# Design review: an antibody Fv against an archaeal ArsR family transcriptional regulator

Target sequence: MTSDDLLPMIWDALGADRLTTLEATDRLEDLFKYRCPDDLAKTLMKFRKAGLIKGEISMDRGGWVWWVDDECRSKGV

Starting Fv: VH: QVQLVQSGAEVKKPGASVKVSCKASGYTFTDFSMHWVRQAPGQGLEWMGYIEPKNGEAKYNEKFKGKATMTSDTSASTAYMELSSLRSDDTAVYYCARFDDEDPFALDYWGQGTTVTVSS VL: DIVMTQSPSTLSASVGDRVTITCKASQSVFNFFAWYQQKPGKAPKLLISDADSLQSGVPSRFSGSGSGTEFTLTISSLQPDDFATYFCQQNDSDPFTFGQGTKLEIK

In silico complex, binder last:
């Protein structure tokens, strides 16, 4: 599966939520029966750099969290 | 050329406070968090926490809550860390380091370190 | 807290040797992981970010690998400038912990 194939799946997994990396992997596995590799975070960082998802180190969560908003969705397919 | 220049060495007595400064240049100060790392003599590195200059908020390693206070002055592009109620085991080199959350996702530039010596 | 455990704590090697240093995380940190080099009296210097991304200006004899809980730093042919202490760090979850360090000494 290519990284381009993962974007719609990641967007669906994130939905309207802010998820930690672990929460995002759990949701991807639940929704799509996709077995996430340990390096999924590289794909998330690539999409973040492209403006297709958002991510930051959250003081509330104490680590990386990910989300997608209307700005991100407008740049994709 | 990103540069972090820290204030000079300090010698303090137990019970005193010290405030270490870290002046940043060569980048937009508010775009990056500033982290503080301590290294006791002959020991490893210990992450103390960080400040986000854009909003003035700090997050602390639980070990240093109540000991360290991290602030910044965006008009001076300077981060500060104050240590209170100093004890002899606070003797260490204290580094500031910039965290890049885009690329390379690590502490990419470090200050030269500030030696704080606490002795009676 | 995520504990980062380096091995070995001290390594003696000769110029030209291939050297491998290992770092284990107590839970998955994915690839939010970096290696630093520190020489006596100097600040740490970033070598590798993202577990395997070599920083600009770092010699190509340095390489990193791993993800999840196990990571390695490899120096393919040791040079005199490489005798230093090496630290791993996770930056997935605060507190962003360092390994205890590996001192690489001349044999």
């Amino acid at each position: 599966m290519t990284s381009d194939d993962l974007l719609p799946m990641i967007w669906d997994a994130l939905g309207a939520d802010r998820l930690t990396t672990l929460e995002a992997t759990d949701r991807l596995e639940d929704l799509f029966k996709y077995r996430c590799p340990d390096d999924l975070a590289k794909t998330l960082m690539k999409f973040r750099k492209a403006g297709l998802i958002k991510g930051e180190i959250s003081m509330d969560r104490g680590g990386w969290v990910w989300w997608v908003d209307d700005e991100c969705r407008s740049k994709g397919v | 050329q990103v540069q972090l220049v820290q204030s000079g060495a300090e010698v303090k007595k137990p019970g005193a406070s010290v405030k270490v400064s870290c002046k940043a240049s060569g980048y937009t100060f508010t775009d990056f968090s500033m982290h503080w790392v301590r290294q006791a003599p002959g020991q490893g590195l210990e992450w103390m926490g960080y400040i986000e200059p854009k909003n003035g908020e700090a997050k602390y390693n639980e070990k240093f809550k109540g000991k360290a206070t991290m602030t910044s002055d965006t008009s001076a592009s300077t981060a500060y860390m104050e240590l209170s109620s100093l004890r002899s085991d606070d003797t260490a080199v204290y580094y500031c380091a910039r965290f890049d959350d885009e690329d390379p996702f690590a502490l990419d530039y470090w200050g030269q370190g500030t030696t704080v010596t606490v002795s009676s | 807290d995520i504990v980062m455990t380096q091995s070995p704590s001290t390594l003696s090697a000769s110029v030209g040797d291939r050297v491998t240093i290992t770092c284990k995380a107590s839970q998955s940190v994915f690839n939010f992981f970096a290696w630093y080099q520190q020489k006596p009296g100097k600040a740490p210097k970033l070598l590798i970010s993202d577990a395997d991304s070599l920083q600009s200006g770092v010699p190509s004899r340095f390489s990193g690998s791993g993800s999840g809980t196990e990571f390695t730093l490899t120096i393919s042919s040791l040079q005199p400038d490489d005798f230093a202490t090496y630290f791993c760090q996770q930056n997935d979850s605060d507190p962003f912990t360092f390994g205890q360090g590996t001192k690489l000494e001349i044999k």

The site on this ArsR family regulator has two adjoining parts. Its helices present Thr21, Leu22, Ala41 and Met45, along with the basic Lys42, Arg48 and Lys49 and a nearby loop residue, Asp39. Its strands contribute Ile57, Ser58, Gly62, Gly63, Trp64 and Trp66, with Met59 in a connecting loop.

Binder residues are labelled heavy or light, and numbering is sequential along each chain rather than by an antibody scheme. All structures and binding effects here come from computed models of the complex, not from measurement.

## CDR-H2 and the edges of the site

Round 1 makes the heavy substitution p.Glu57Ala in CDR-H2, where the glutamate rests against target Met59. With it, the binder appears in the prediction to bind more tightly than the starting design. The alanine still meets Met59, and light Ser67 gains a contact with target Asp39. A long, charged side chain may be a poor neighbor for methionine, although the local contacts do not explain the gain. Heavy Ala57 is carried forward.

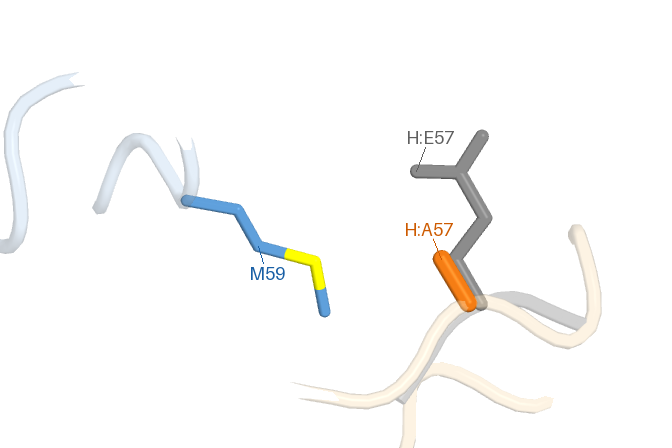
Heavy p.Glu57Ala beside target Met59, with the old side chain in gray, the new one in orange and the target in blue. Dashes in these pictures mark polar contacts in a single prediction; the text counts only contacts that most of the models share.

Round 2 combines light p.Phe30Trp and p.Asp50Gln. The CDR-L1 phenylalanine lies against target Thr21, Leu22 and Thr25, while the CDR-L2 aspartate only grazes target Lys42. This variant is predicted to bind far less tightly than the best design so far. It cannot be placed reliably on the target, so its contacts are unknown. Both side chains grow, which suggests crowding against the helices, but their effects cannot be separated.

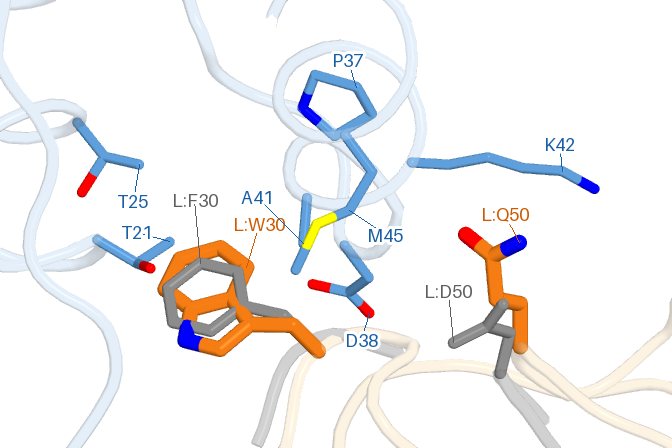
Light p.Phe30Trp and p.Asp50Gln, with target Thr21, Thr25, Lys42 and Met45 among the residues drawn.

Round 3 tries heavy p.Ala57Asp, replacing the alanine that touches target Met59. The substitution likely leaves predicted complex formation about the same. Aspartate keeps the contact, and its tolerance suggests that glutamate's drawback is length more than charge. Alanine stays.

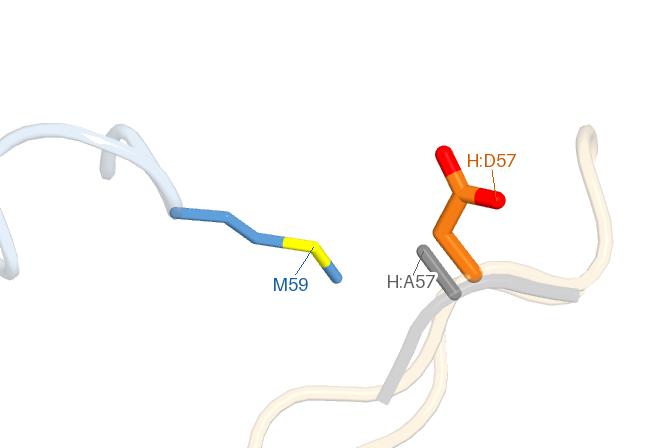
Heavy p.Ala57Asp next to target Met59.

Round 4 pairs heavy p.Lys59Ile with heavy p.Asp101Tyr. The lysine lies against target Met59 and hydrogen-bonds to its backbone. The CDR-H3 aspartate touches target Trp64 and holds target Arg48 through a salt bridge and a hydrogen bond from its own backbone. Computed binding comes out far weaker than for the best design so far, with no dependable model of the complex. Losing the salt bridge is a plausible cause, since tyrosine is bulky and uncharged, but neither substitution is isolated.

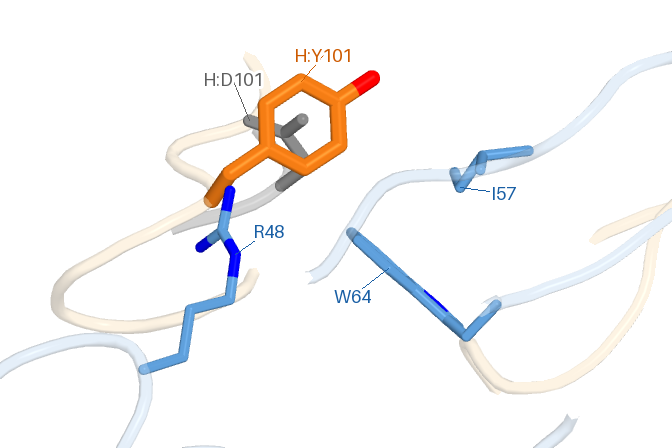
Heavy p.Asp101Tyr with target Arg48, Ile57 and Trp64.

## CDR-L1 and CDR-L2 against the helices

Round 5 introduces light p.Phe30Met and p.Phe32Thr. Light Phe30 covers target Thr21, Leu22 and Thr25, and light Phe32 sits among target Ala41, Met45, Trp64 and Trp66. Think of the pair as a large downgrade to predicted binding. No trustworthy bound arrangement emerges. Removing both rings probably leaves this largely nonpolar surface poorly covered.

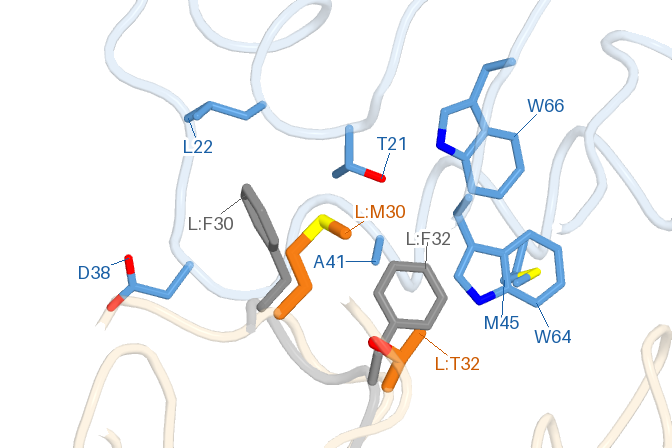
Light p.Phe30Met and p.Phe32Thr laid onto the earlier design's pose, near target Thr21, Leu22, Met45 and Trp64.

Round 6 alters the binder by light p.Phe32Val alone, replacing the ring that meets target Ala41, Met45, Trp64 and Trp66. Its modelled grip is thereby loosened, and its position on the target becomes uncertain. Valine is hydrophobic but short and branched, so it probably cannot span the surface that phenylalanine reaches.

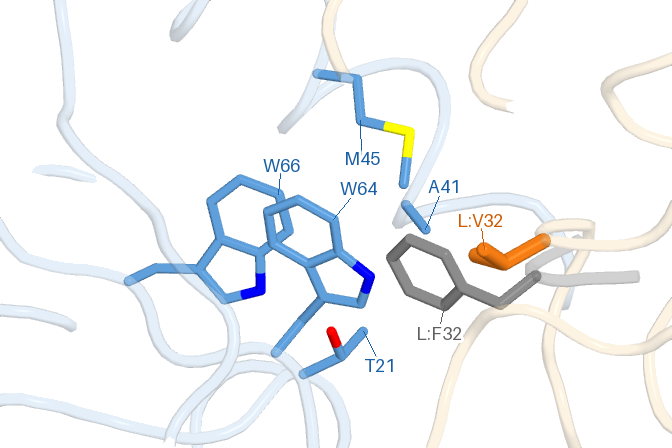
Light p.Phe32Val among target Thr21, Ala41, Met45, Trp64 and Trp66.

Round 7 makes light p.Asp52Gln in CDR-L2, where the aspartate forms a salt bridge with target Lys42. With this substitution, the modelled binder appears to hold the target far less tightly. The structure is too uncertain to show new contacts. Glutamine can hydrogen-bond but is neutral and longer, which suggests that a well-placed negative charge matters here.

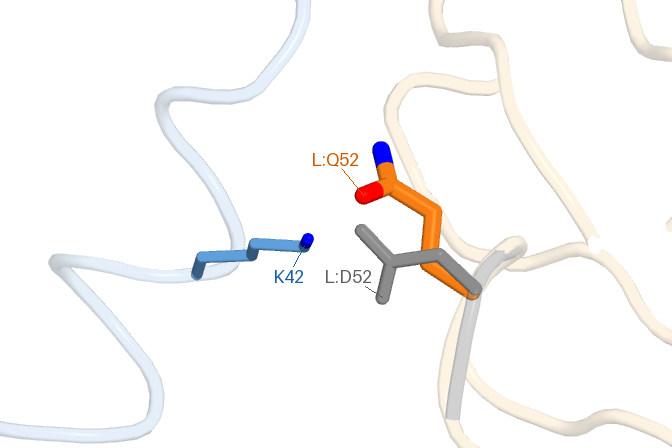
Light p.Asp52Gln laid onto the earlier design's pose, beside target Lys42.

Round 8 tests light p.Asp50His, at the aspartate that just brushes target Lys42. Taken alone, this variant is expected to bind far less tightly than the best design so far. The prediction settles on no reliable complex. So faint an original contact does not explain the loss, though a ring may simply be too bulky for this position.

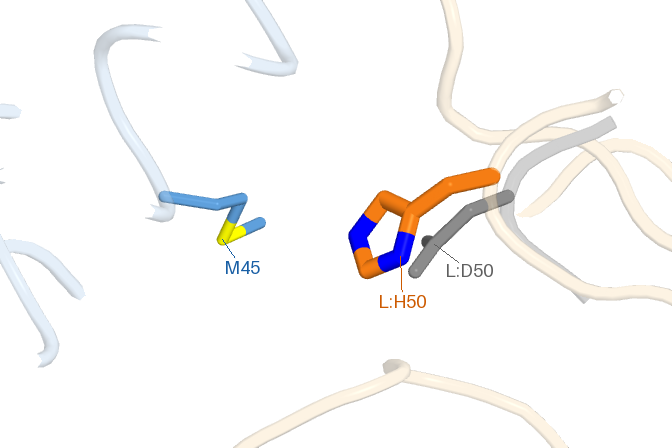
Light p.Asp50His near target Met45.

Round 9 joins light p.Phe30Tyr, facing target Thr21, Leu22 and Thr25, with light p.Phe32Val, facing target Ala41, Met45, Trp64 and Trp66. By prediction, the pair strongly disfavors complex formation, and the binding geometry is unresolved. Valine alone gives a smaller setback, so the added tyrosine hydroxyl may carry its own cost, at least in this combination.

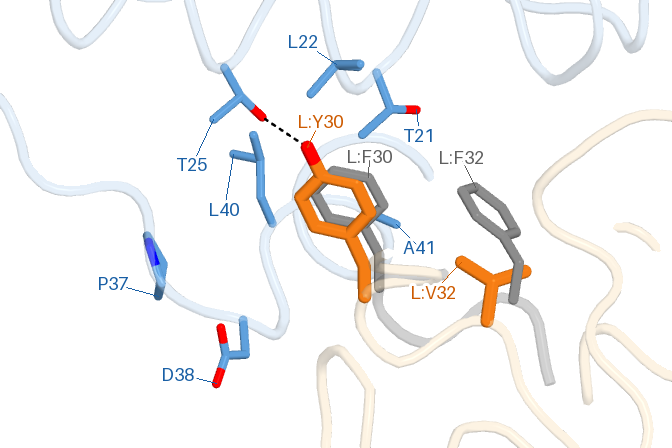
Light p.Phe30Tyr and p.Phe32Val, with target residues including Thr21, Leu22, Thr25 and Ala41.

Round 10 tries light p.Phe32Trp, again at the ring surrounded by target Ala41, Met45, Trp64 and Trp66. Predicted binding comes out far weaker than for the best design so far, and no contacts can be assigned with confidence. Since both a smaller and a larger hydrophobic residue lose ground, the site probably selects for phenylalanine's size and shape. The best design so far still carries only heavy p.Glu57Ala.

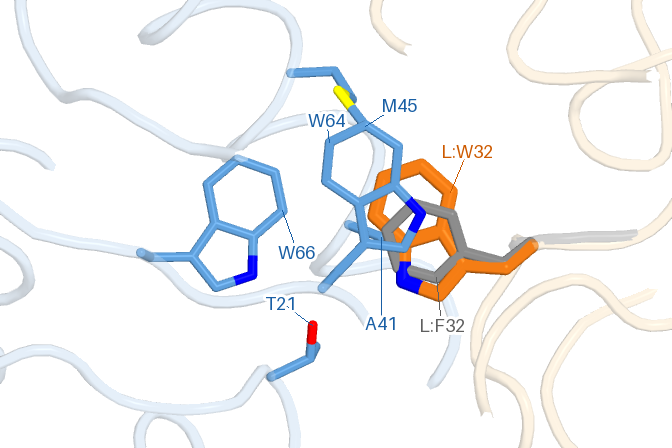
Light p.Phe32Trp laid onto the earlier design's pose, among target Ala41, Met45, Trp64 and Trp66.

Round 11 combines light p.Asn31Ala and p.Ser93Leu. The asparagine leans on target Lys42 and hydrogen-bonds to its backbone, while the CDR-L3 serine skims target Gly62 and Gly63. Think of this pair as an upgrade to predicted binding. Light Ala31 still touches Lys42 without the hydrogen bond, and light Leu93 makes only glancing contact with target Arg61, Gly62 and Gly63. Elsewhere, light Phe30 leaves target Thr25, and light Asp92 loses its backbone hydrogen bond with target Trp64. These contacts do not account for the gain; the light chain may settle a little differently. Both substitutions are carried forward, with neither credited alone.

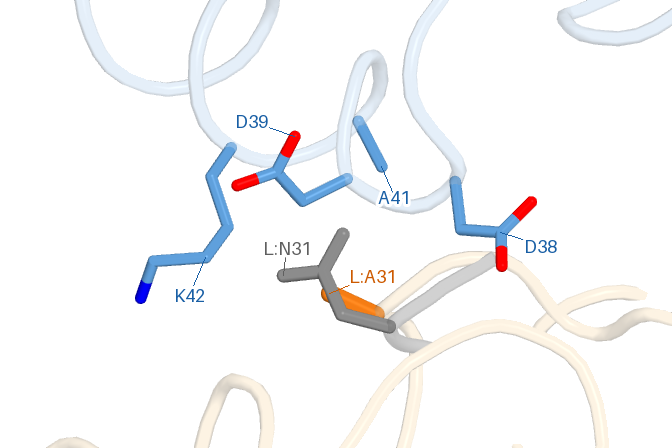
Light p.Asn31Ala with target Asp38, Asp39, Ala41 and Lys42.

## The strands and the Met59 loop

Round 12 makes heavy p.Ala58Tyr and light p.Asn91Ile. The alanine scarcely reaches target Met59, and the asparagine hydrogen-bonds through its backbone to target Trp64. The binder's computed grip stays about as it was. Tyrosine remains peripheral and isoleucine keeps the hydrogen bond, presumably because a main-chain interaction can survive a change of side chain. Neither is kept.

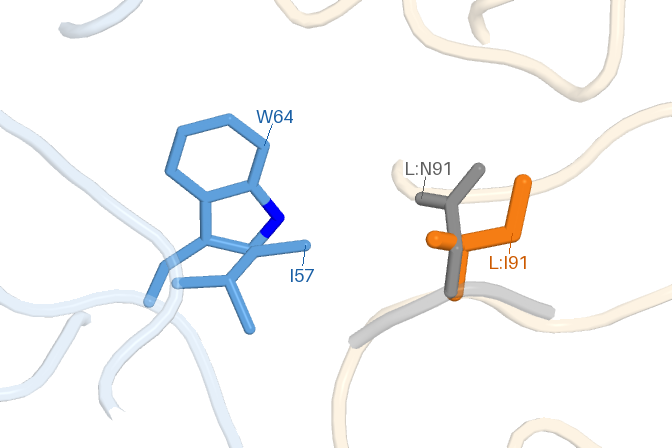
Light p.Asn91Ile beside target Ile57 and Trp64.

Round 13 tests light p.Asp92Gly, at a CDR-L3 residue now in only marginal contact with target Gly62, Gly63 and Trp64. With it, the binder appears in the model to bind far less tightly. Glycine restores the backbone-to-backbone hydrogen bond with Trp64, while heavy Asp103 gains contact with target Lys49 and light Asp94 with target Met59. However, heavy Glu52 and Ala57 both lose touch with Met59, and heavy Lys59 loses its hydrogen bond to that residue. A more flexible CDR-L3 may shift the fit at the heavy chain's expense, outweighing the local gain.

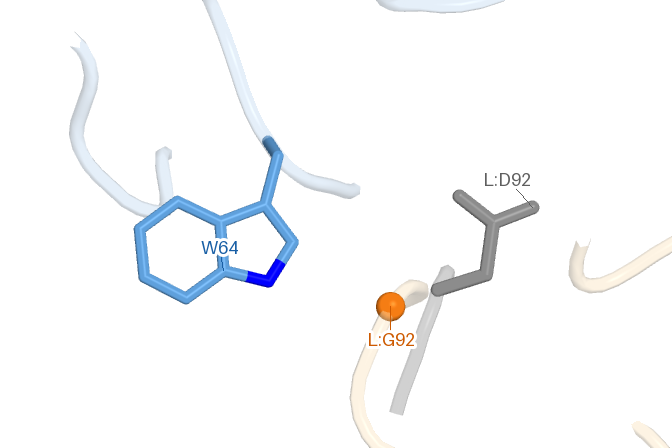
Light p.Asp92Gly next to target Trp64.

Round 14 pairs heavy p.Lys59Leu with light p.Asp50Ser. The lysine touches target Met59 and bonds to its backbone. The aspartate now rests on target Met45 and hydrogen-bonds through its own backbone to target Lys42. By prediction, this variant may well bind as tightly as the best design so far. Leucine keeps the Met59 contact without the hydrogen bond, and serine only brushes Lys42 and Met45. Unless the effects cancel, neither charge seems essential, which fits a size limit at light position 50. The pair is not adopted.

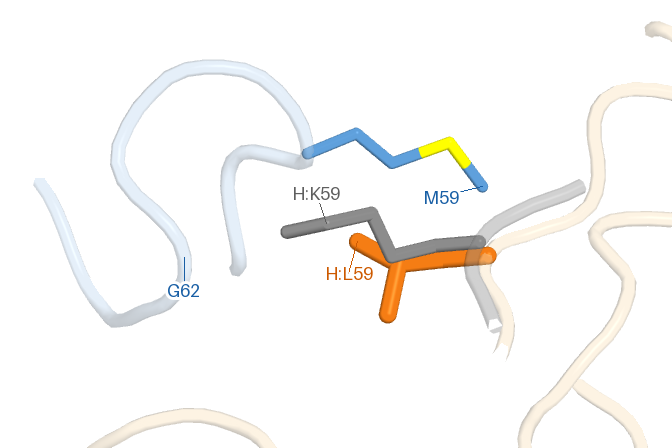
Heavy p.Lys59Leu with target Met59 and Gly62.

Round 15 makes heavy p.Phe99Tyr in CDR-H3, where the ring lies against target Ile57 and Trp64. The substitution likely leaves modelled complex formation largely unaffected. Tyrosine retains Ile57 but not Trp64, and light Asn91 also loses its hydrogen bond to Trp64. An aromatic ring against Ile57 may be enough here. Phenylalanine remains.

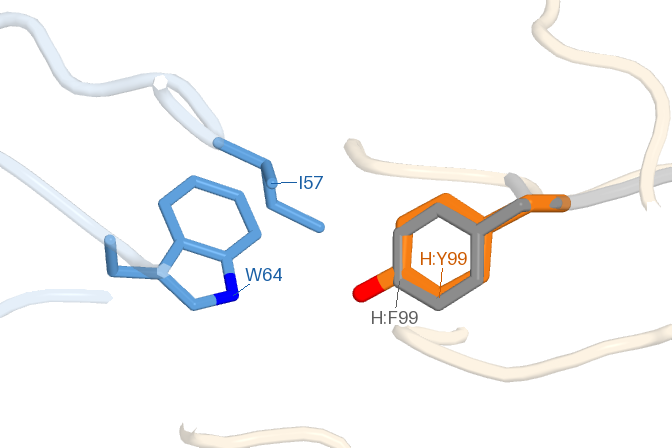
Heavy p.Phe99Tyr beside target Ile57 and Trp64.

Round 16 tries light p.Asp94Glu. The aspartate sits against target Gly62, and their backbones share a hydrogen bond. Predicted binding comes out about equal to the best design so far. Glutamate preserves both interactions, so a longer acid seems to add nothing, and it is not retained.

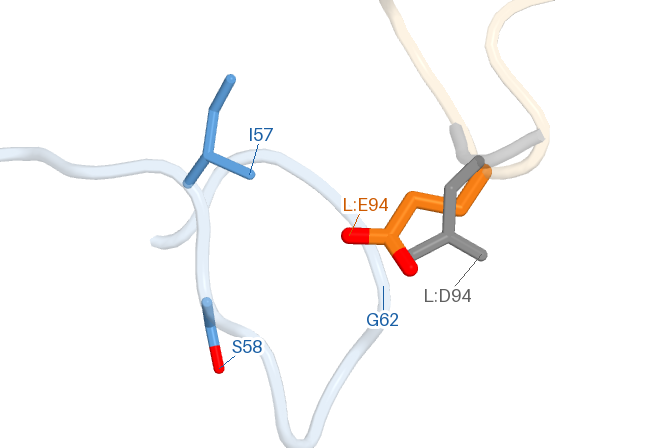
Light p.Asp94Glu with target Ile57, Ser58 and Gly62.

Round 17 combines heavy p.Glu52Ile, at a glutamate touching target Met59, with light p.Asp94Leu, at the aspartate paired with target Gly62. Think of the combination as an upgrade to computed binding. Heavy Ile52 stays against Met59, while light Leu94 keeps both Gly62 interactions and also reaches target Ile57. Heavy Lys59 loses its hydrogen bond to the Met59 backbone. Nonpolar side chains probably suit this hydrophobic patch better than acids do, although the share of each substitution is unknown. Both are carried forward.

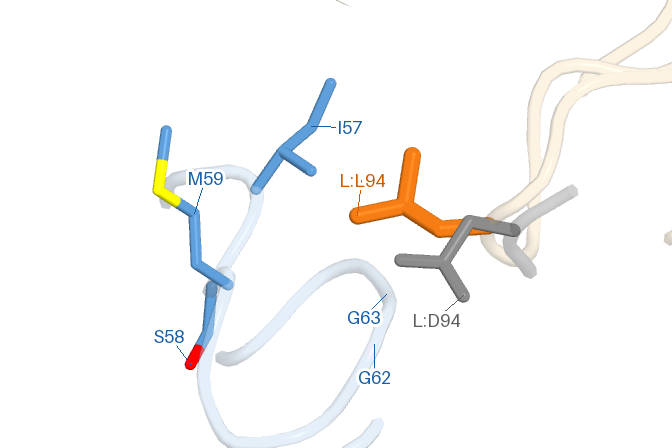
Light p.Asp94Leu with target Ile57, Ser58, Met59, Gly62 and Gly63.

## The whole interface

The best design overall carries heavy p.Glu52Ile and p.Glu57Ala with light p.Asn31Ala, p.Ser93Leu and p.Asp94Leu. It is predicted to bind far better than the start, and its interface is modelled with confidence.

Final Fv: VH: QVQLVQSGAEVKKPGASVKVSCKASGYTFTDFSMHWVRQAPGQGLEWMGYIIPKNGAAKYNEKFKGKATMTSDTSASTAYMELSSLRSDDTAVYYCARFDDEDPFALDYWGQGTTVTVSS VL: DIVMTQSPSTLSASVGDRVTITCKASQSVFAFFAWYQQKPGKAPKLLISDADSLQSGVPSRFSGSGSGTEFTLTISSLQPDDFATYFCQQNDLLPFTFGQGTKLEIK

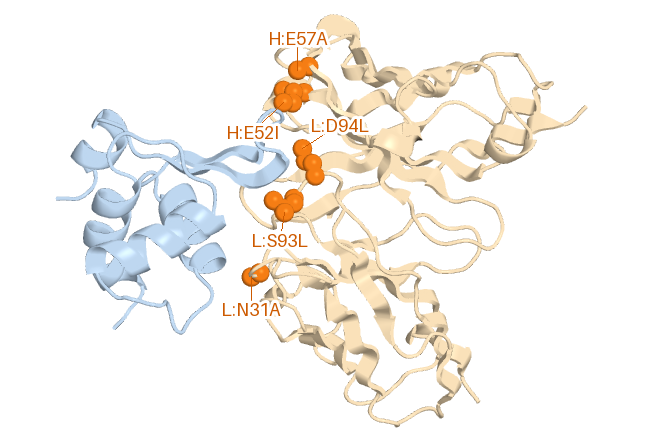
The whole final complex, with the target in pale blue, the binder in pale orange and the side chains that differ from the start as orange spheres.

On the helical side, the predictions favor phenylalanine at light 32, against target Met45, Trp64 and their neighbors, and aspartate at light 52, opposite target Lys42. They disfavor valine or tryptophan at the former and glutamine at the latter. Light 50 appears to need a small side chain. Light Phe30 on target Thr21 and Leu22, and heavy Asp101 on target Arg48, are prudent to keep, though each is changed only in combination. Heavy Phe105 on target Met45 and Trp64, and the salt bridge from heavy Asp103 to target Lys49, are untested.

Around target Ile57 and Met59, the predictions favor a largely nonpolar surface: heavy Ile52 together with light Leu94, a short residue at heavy 57 and an aromatic ring at heavy 99, beside the unchanged heavy Tyr50 and light Phe96. Light 91 and 94 hydrogen-bond through their backbones to target Trp64 and Gly62, respectively, and tolerate other side chains. Glycine at light 92 is best avoided, probably because the shape of CDR-L3 matters even where a side chain makes little contact.